# Reading the interface between a two-helix minibinder and a phosphatase

The surface in question belongs to a phosphatase from Intrasporangiaceae. Part of it is helical, with exposed leucine and valine side chains bordered by charged residues. The rest is mostly loops, including a stretch near the N-terminus and a threonine-rich segment that follows a strand. A 78-residue minibinder lays two helices across both parts.

Target sequence: MPEPQSAPLAGRFPDGTFAGVLFDMDGTLINSTTAVVRSWLRWAEEFGVDPKALEHSHGMTSINTIRLVMADRPEADQLRAHARIREIELADVDDITALVGAREAFEELDRFGVPHAIVTSCERELAAVRIEAARLPRSTVVVTASDVSHGKPGPEPYELGASRLGLAPAECVVVEDATSGLVSGRAAGAGAVIAVLGTTPVEVLARDADVVLTSVGDIPWPTLVTGALADGTPARP

Starting binder: MSKRQAEQLIFLVKMFFKNMEQNSENIIALVRRARDNDDDDDDDDDDQRRQIAEQFERFVDVAGSFAKEIIEMIEKFQ

Predicted complex (target, then binder):
């Protein structure tokens, strides 16, 4: 029985199929909202930072956030603060959960033999503990902030993600929930850029995505990826 | 409660409401889309109801987590 295809919130599904998938993590595959806010609030208290300074840091790496809000403090203090936020976040993953369709997407792509990776602005160790906390596969290929010189919205993270799968970016679909990640995937030359709904309005996502969907669970993998069709998928699609 | 504790609580409450507003706007957009859909296929209706329910479950989960944090912070001020 063919799986029904949900109508997109905006845009159109790309023509053709893709050899690989590159996923953003926070807001796309996992819910980390409250954990992030809690961690930074504790951090701000420890370092005497007014929490108001953190209101506009959404989408930034931890080190760039600290450079911004502690710009008037010595570099040694900034480095110590960076080490501390890493400790706080690493210790606090209890309410990190997989978002709708995230685990299922990985299971389906694995069954069809379709390469896929996580491309995250998290540092390496934090990415690993959050992947574990959300019960995503430990063997997942991951590109982290530690692996690149320039993060999203630059193209490097998604270029590296595709490279680690042995693919050109044009052979991959990027899945994202935030403008900076959509721009990053587009700049890398991804074959398609799919947005999923989170806190960013549909109209904003639609500016930089080929298609906007409600969740990862609405992505029609068998019709989107080549490996699912060519790969000995059970006789019943 | 100290000024510092009040500023922390204000920030947490601001982040709570900001997040809930953004999520509710997206849920409302889904509901309006379902209302305005001129394709009345039963499968489309089931998908739309499922999508709204899933987004509302996400909303409730995040709201609950923020509420817990706010309550715990208030209790520590005692």
């Amino acid at each position: 029985m063919p799986e029904p295809q949900s109508a997109p919130l905006a845009g159109r599904f790309p023509d053709g199929t893709f050899a690989g998938v590159l996923f953003d993590m926070d807001g796309t595959l996992i819910n980390s909202t409250t954990a992030v806010v809690r961690s930074w609030l504790r951090w701000a208290e420890e370092f005497g930072v007014d929490p108001k300074a953190l209101e506009h840091s959404h989408g930034m790496t931890s080190i760039n956030t600290i450079r911004l809000v502690m710009a008037d403090r010595p570099e040694a203090d900034q480095l110590r603060a960076h080490a501390r936020i890493r400790e706080i976040e690493l210790a606090d993953v209890d309410d990190i959960t997989a978002l709708v369709g995230a685990r299922e997407a990985f299971e389906e792509l694995d069954r069809f033999g379709v390469p896929h990776a996580i491309v995250t602005s998290c540092e390496r160790e934090l990415a690993a503990v959050r992947i574990e906390a959300a019960r995503l596969p430990r063997s997942t290929v991951v590109v982290t902030a530690s692996d690149v010189s320039h993060g999203k919205p630059g193209p490097e993270p998604y270029e590296l993600g595709a490279s680690r799968l042995g693919l050109a970016p044009a052979e991959c679909v990027v899945v994202e929930d935030a403008t900076s990640g959509l721009v990053s995937g587009r700049a890398a030359g991804a074959g398609a850029v799919i947005a999923v709904l989170g806190t960013t309005p549909v109209e904003v996502l639609a500016r930089d995505a080929d298609v906007v969907l409600t969740s990862v669970g609405d992505i029609p993998w068998p019709t989107l990826v080549t490996g699912a069709l060519a790969d000995g998928t059970p006789a019943r699609p | 409660m100290s000024k510092r504790q009040a500023e922390q609580l204000i920030f947490l409450v601001k982040m709570f409401f900001k997040n809930m507003e953004q999520n509710s706007e997206n849920i409302i957009a889904l509901v309006r889309r379902a209302r305005d859909n001129d394709d009345d296929d039963d499968d489309d209706d089931d998908d739309q109801r499922r999508q709204i329910a899933e987004q509302f479950e996400r909303f409730v989960d995040v709201a609950g987590s923020f509420a817990k944090e706010i309550i715990e912070m208030i209790e520590k001020f005692q």

All structures and outcomes here are computed predictions, with no laboratory measurement behind them. Each variant is built on the best design so far, called the reference, and compared with it. Substitutions always refer to the binder.

## 1. R50K

What happens when lysine replaces arginine in the second helix? R50K is predicted to destabilize the complex, so the starting design stays the reference.

The binder's Arg50 hydrogen-bonds to the target's Ser6 and forms a salt bridge with its Asp218, whereas Lys50 holds no lasting contact. The charge is the same, which suggests that arginine's longer reach and broad guanidinium group matter here.

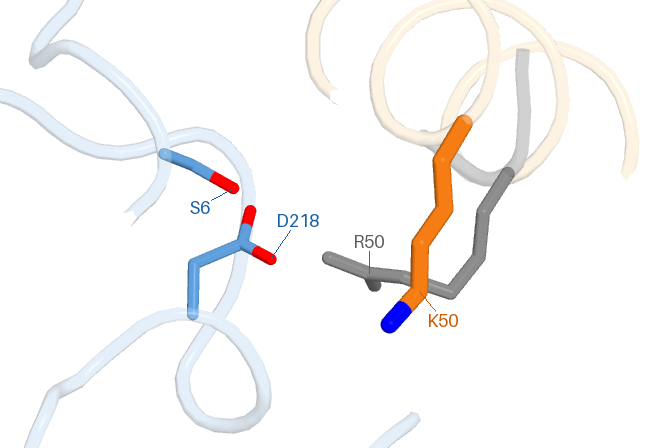
R50K beside target Ser6 and Asp218, with the old side chain in gray, the new one in orange and target residues in blue. Dashes in these pictures mark polar contacts in a single prediction; the text counts only contacts that most of the models share.

## 2. Q22K/R33I

How does the first helix respond to gaining a positive charge at one position and losing it at another? Q22K/R33I comes out about level in the prediction and is not kept.

Lys22 rests against the target's Thr199, as glutamine did. Ile33 preserves the packing on target Leu9 but cannot supply arginine's hydrogen bond to that residue's backbone. The bond may be dispensable, although the two substitutions could offset each other.

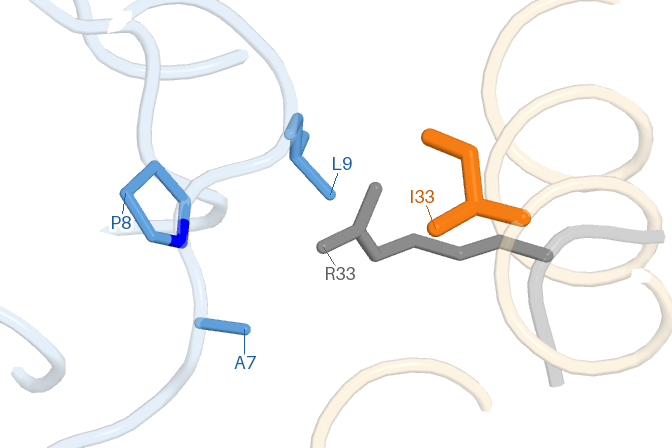
R33I with target Ala7, Pro8 and Leu9.

## 3. N26Y/Q51D

What follows from placing an aromatic ring in the first helix and an acid in the second? N26Y/Q51D comes out far behind in the prediction and is discarded.

In the reference, the binder's Asn26 packs against target Leu197 and hydrogen-bonds to the backbone of Gly198. The binder's Gln51 hydrogen-bonds to target Ser6 and Asp218 and lies against Thr214. The variant cannot be placed reliably, so its contacts are unknown. Tyrosine might crowd the loop and aspartate might repel Asp218, but neither can be blamed individually.

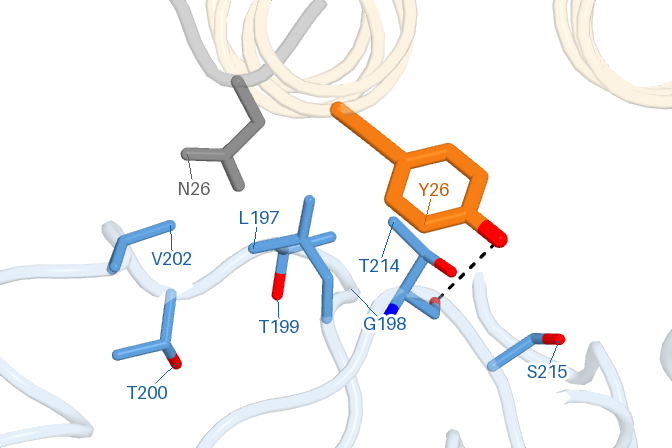
N26Y with target residues including Leu197, Gly198, Thr199 and Thr200.

## 4. Q22K

What does lysine at position 22 do by itself? Q22K leaves the predicted stability essentially unchanged, and the reference stands.

Lysine again takes over glutamine's contact with target Thr199, probably because both have methylene groups to lay against it. This also implies that R33I had little effect in variant 2.

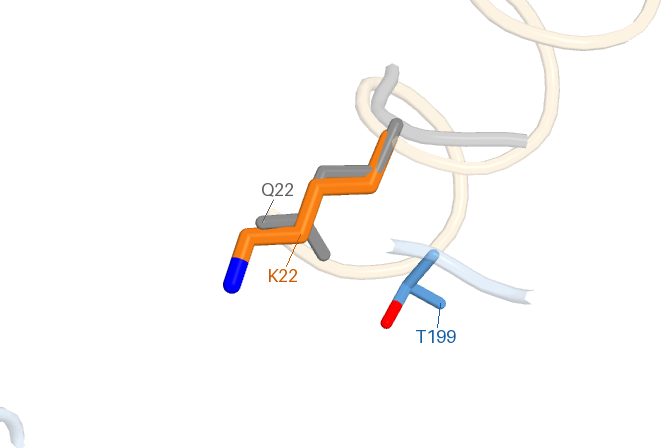
Q22K next to target Thr199.

## 5. N23L

How does a hydrophobic residue fare in place of a first-helix asparagine? N23L is predicted to stabilize the complex and becomes the reference.

The binder's Asn23 only grazes target Gly198 and Thr199, and Leu23 only grazes Gly198. Elsewhere, binder Gln22 gains packing on target Pro201 and binder Arg4 forms a salt bridge with target Glu45, while some contacts with target Leu197 and Thr214 disappear. These shifts offer no clear explanation. Leucine favors helices more than asparagine does, so it may help by steadying the binder.

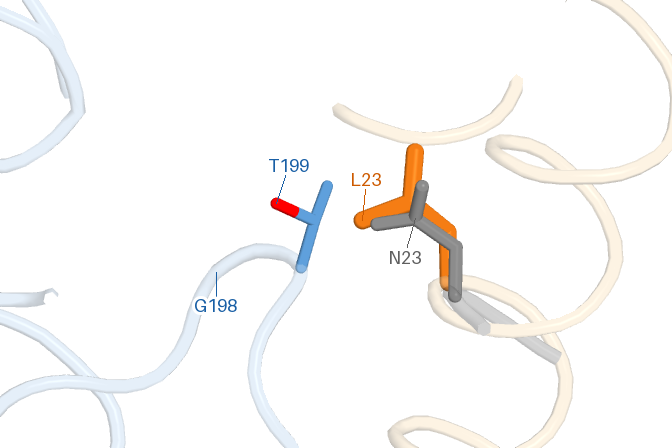
N23L near target Gly198 and Thr199.

## 6. Q22G/R58K

What comes of removing a side chain from the first helix while exchanging basic residues in the second? Q22G/R58K makes no appreciable difference in the prediction, so it is set aside.

Gly22 gives up glutamine's packing on target Thr199 and Pro201, but the binder's Leu23 now meets Thr199 and its Asn26 bonds to the Thr200 backbone, perhaps compensating. Lys58 reproduces arginine's packing on target Leu99 and its hydrogen bond to the Leu197 backbone. Unlike at position 50, lysine seems able to do arginine's job.

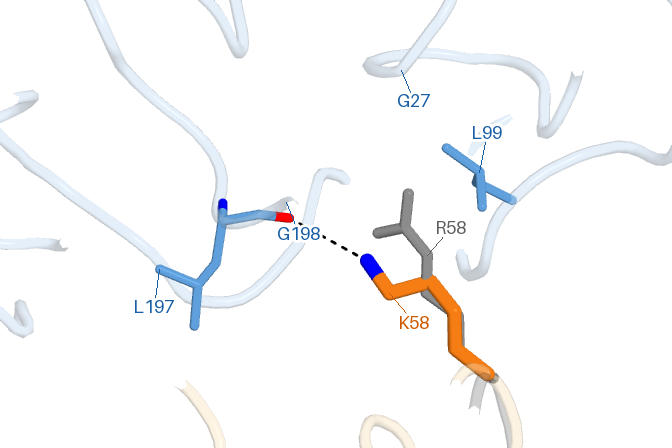
R58K with target Gly27, Leu99, Leu197 and Gly198.

## 7. Q51N

What is the effect of shortening a second-helix glutamine by one methylene group? Q51N comes out behind in the prediction and is dropped.

Asn51 still touches target Thr214 and hydrogen-bonds to Asp218, but it loses the packing on Asp218 and the bond to Ser6. The binder's Asp47 lets go of Ser6 too. The shorter side chain apparently spans this site less well.

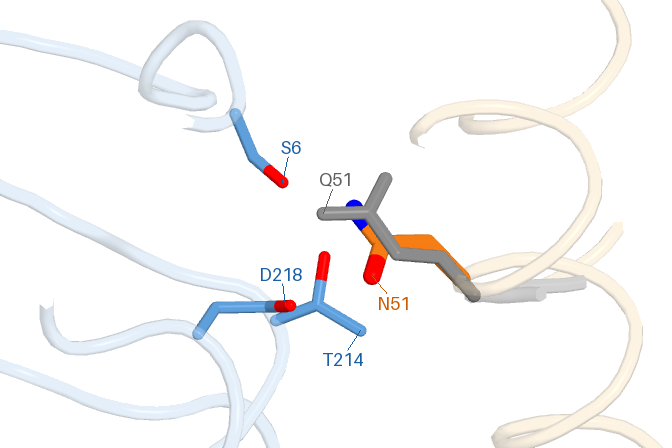
Q51N among target Ser6, Thr214 and Asp218.

## 8. F11A/D47S

How does the binder fare with a smaller side chain in each helix? F11A/D47S is predicted to destabilize the complex, leaving the reference in place.

The binder's Phe11 covers target Leu41, Pro51, Leu54 and Glu55, while alanine reaches only Pro51. Ser47 merely brushes target Pro4 and Ser6, without aspartate's hydrogen bond to Ser6. Uncovering a largely hydrophobic patch is a plausible cost, though the two effects cannot be separated.

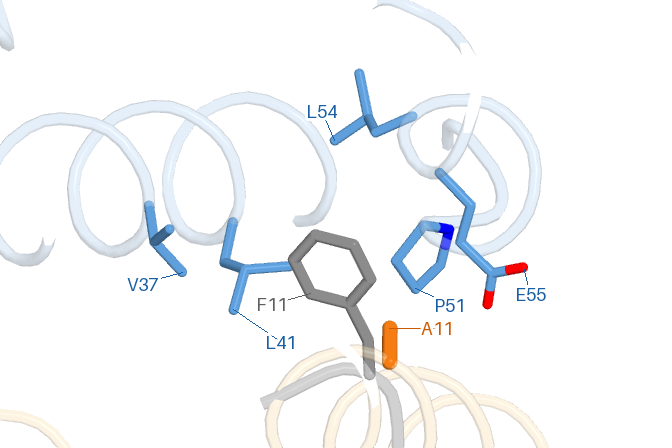
F11A facing target Val37, Leu41, Pro51, Leu54 and Glu55.

## 9. Q51Y

What does a larger side chain do at position 51? Q51Y falls behind the reference in the prediction and is not carried forward.

Tyr51 packs against target Thr214 and Asp218 but makes none of glutamine's hydrogen bonds, and the binder's Gln55 loses its packing on Thr214. Taken with Q51N, this suggests that the site suits glutamine's particular length and flexibility.

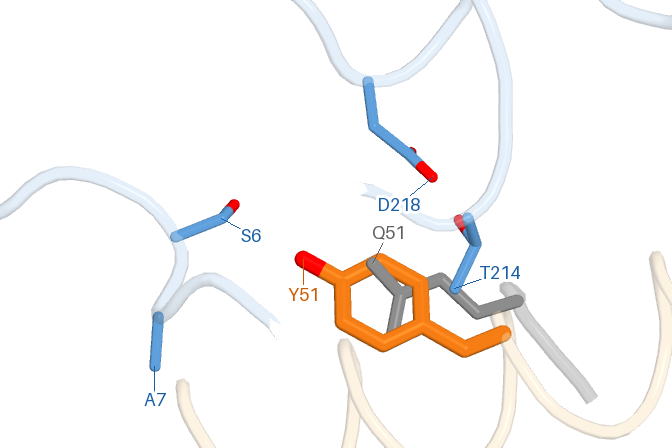
Q51Y with target Ser6, Ala7, Thr214 and Asp218.

## 10. R33H/M73W

What happens when each helix receives a ring? R33H/M73W is predicted to make the complex less stable, and neither substitution is kept.

His33 retains arginine's packing on target Leu9 and its backbone hydrogen bond, which in this reference goes to Pro8. Trp73 lies on target Leu41, as methionine did. The binder's Lys76 replaces Arg4 as the salt-bridge partner of target Glu45, and binder Asp47 loses its bond to target Ser6. With the direct contacts preserved, the cause remains unclear.

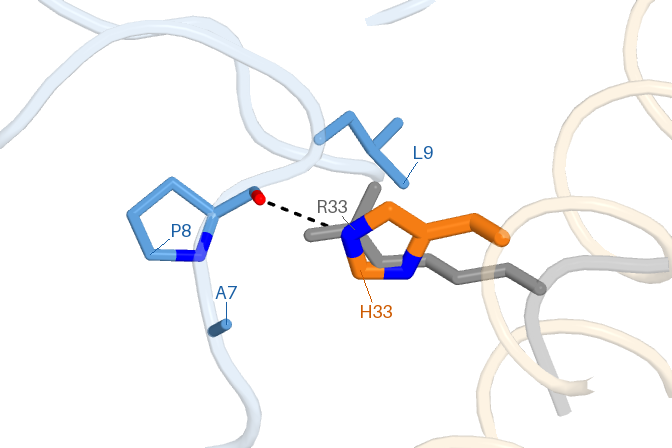
R33H beside target Ala7, Pro8 and Leu9.

## 11. L12I/R50V

How do β-branched residues perform, one in each helix? L12I/R50V comes out behind in the prediction, so the reference is unchanged.

Ile12 packs against target Val37 and Leu41, which leucine only skims in the reference. Valine at position 50, however, abandons the salt bridge to target Asp218 and finds no stable partner. That echoes R50K and makes the missing arginine the likelier cause, although isoleucine's own effect is unknown.

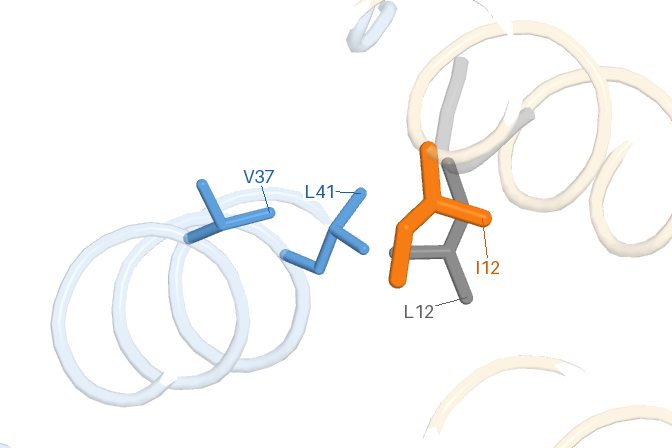
L12I against target Val37 and Leu41.

## 12. D61Q

What results from exchanging a second-helix acid for a neutral amide? D61Q is predicted to leave stability about where it was and is not adopted.

The binder's Asp61 has no persistent contact, while Gln61 hydrogen-bonds to target Thr97. The salt bridge from binder Arg4 to target Glu45 is lost. A new hydrogen bond need not bring a net gain, since it often just replaces one with water.

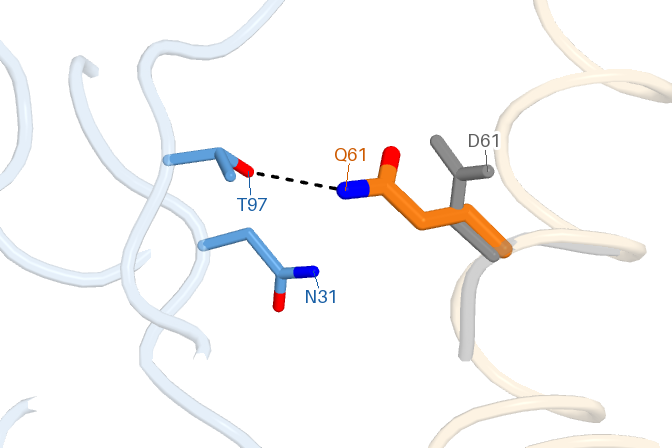
D61Q near target Asn31 and Thr97.

## 13. L30F

What happens when a first-helix leucine grows into phenylalanine? L30F is predicted to destabilize the complex severely and is discarded.

Both side chains pack on target Leu9. Elsewhere, binder Arg4 loses target Glu45 and binder Asp47 loses target Ser6, but those losses also accompany milder setbacks and do not explain the size of this one. The rigid ring may fit poorly in a space that accommodates leucine.

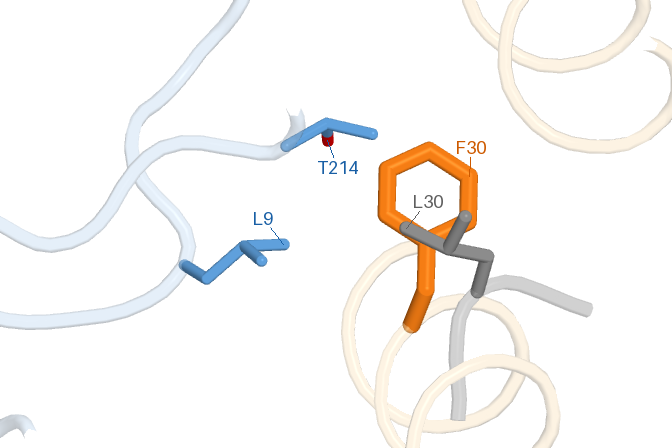
L30F with target Leu9 and Thr214.

## 14. Q22E

How does a negative charge fare at position 22? Q22E comes out ahead in the prediction, and the design with N23L/Q22E becomes the reference.

Glu22 keeps the contact with target Thr199 but gives up Pro201. Its neighbors engage the same region more fully: binder Leu23 packs on Thr199, Asn26 bonds to the Thr200 backbone, and Leu30 regains Leu197. The Leu23 and Asn26 contacts also appeared without benefit in variant 6, so they are an incomplete explanation. Because lysine and glycine brought no gain in their variants, the negative charge may contribute, though it forms no salt bridge with the target.

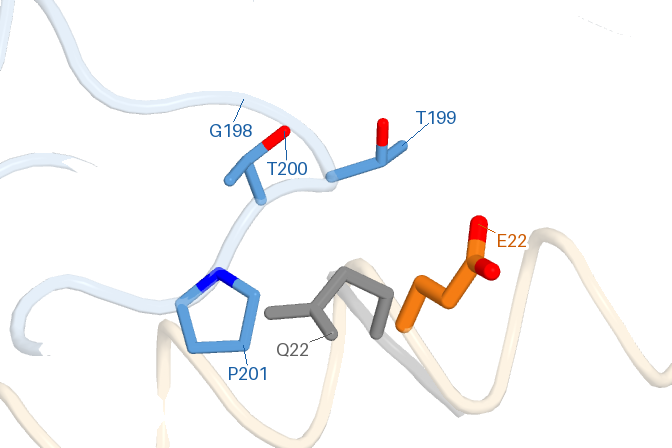
Q22E alongside target Gly198, Thr199, Thr200 and Pro201.

## 15. K68R/E69D

What comes of two adjacent, charge-preserving substitutions in the second helix? K68R/E69D is predicted to stabilize the complex, and both join the reference.

The binder's Lys68 has no regular partner, and Arg68 makes only glancing contact with target Asp95. Asp69 keeps glutamate's salt bridge to target Arg38, without the accompanying packing, and remains near the like-charged Asp95. Binder Phe66 gains contact with target Thr34, while binder Gln8 loses a hydrogen bond to target Glu45. Arginine might ease the repulsion between the acids, but neither substitution can be credited alone.

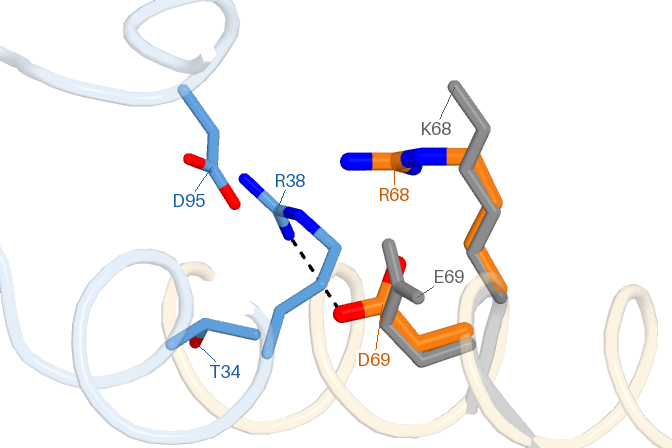
K68R/E69D with target Thr34, Arg38 and Asp95.

## What the predictions favor on this target

The best design carries Q22E/N23L/K68R/E69D. It comes out far ahead of the start in the prediction, with a confidently modelled interface.

Final binder: MSKRQAEQLIFLVKMFFKNMEELSENIIALVRRARDNDDDDDDDDDDQRRQIAEQFERFVDVAGSFARDIIEMIEKFQ

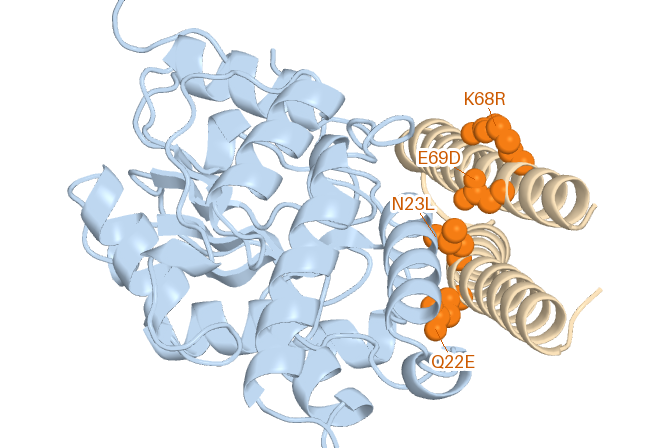
The whole final complex, with the target in pale blue, the binder in pale orange and the side chains that differ from the start as orange spheres.

On the target's helical face, the predictions favor hydrophobic cover. Binder Phe11, Leu12, Met15, Phe66 and Met73 lie across the patch containing target Val37, Leu41 and Leu54. At its edges, binder Lys14 pairs with target Glu55 and binder Asp69 with target Arg38. Only some of these positions were varied, and only in pairs.

Along the target segment from Leu197 to Thr200, the favored binder residues are glutamate at 22, leucine at 23 and 30, and a small amide at 26 that bonds to exposed backbone. A long basic side chain at 58 also meets this backbone. Near target Ser6 and Asp218, the predictions prefer arginine at 50 and glutamine at 51.

The single substitutions to avoid are lysine at 50, asparagine or tyrosine at 51, and especially phenylalanine at 30. Among the pairs, N26Y/Q51D is the strongest warning, followed by F11A/D47S, R33H/M73W and L12I/R50V. Overall, the predictions favor keeping these well-fitted side chains and making modest changes around the edge of the interface.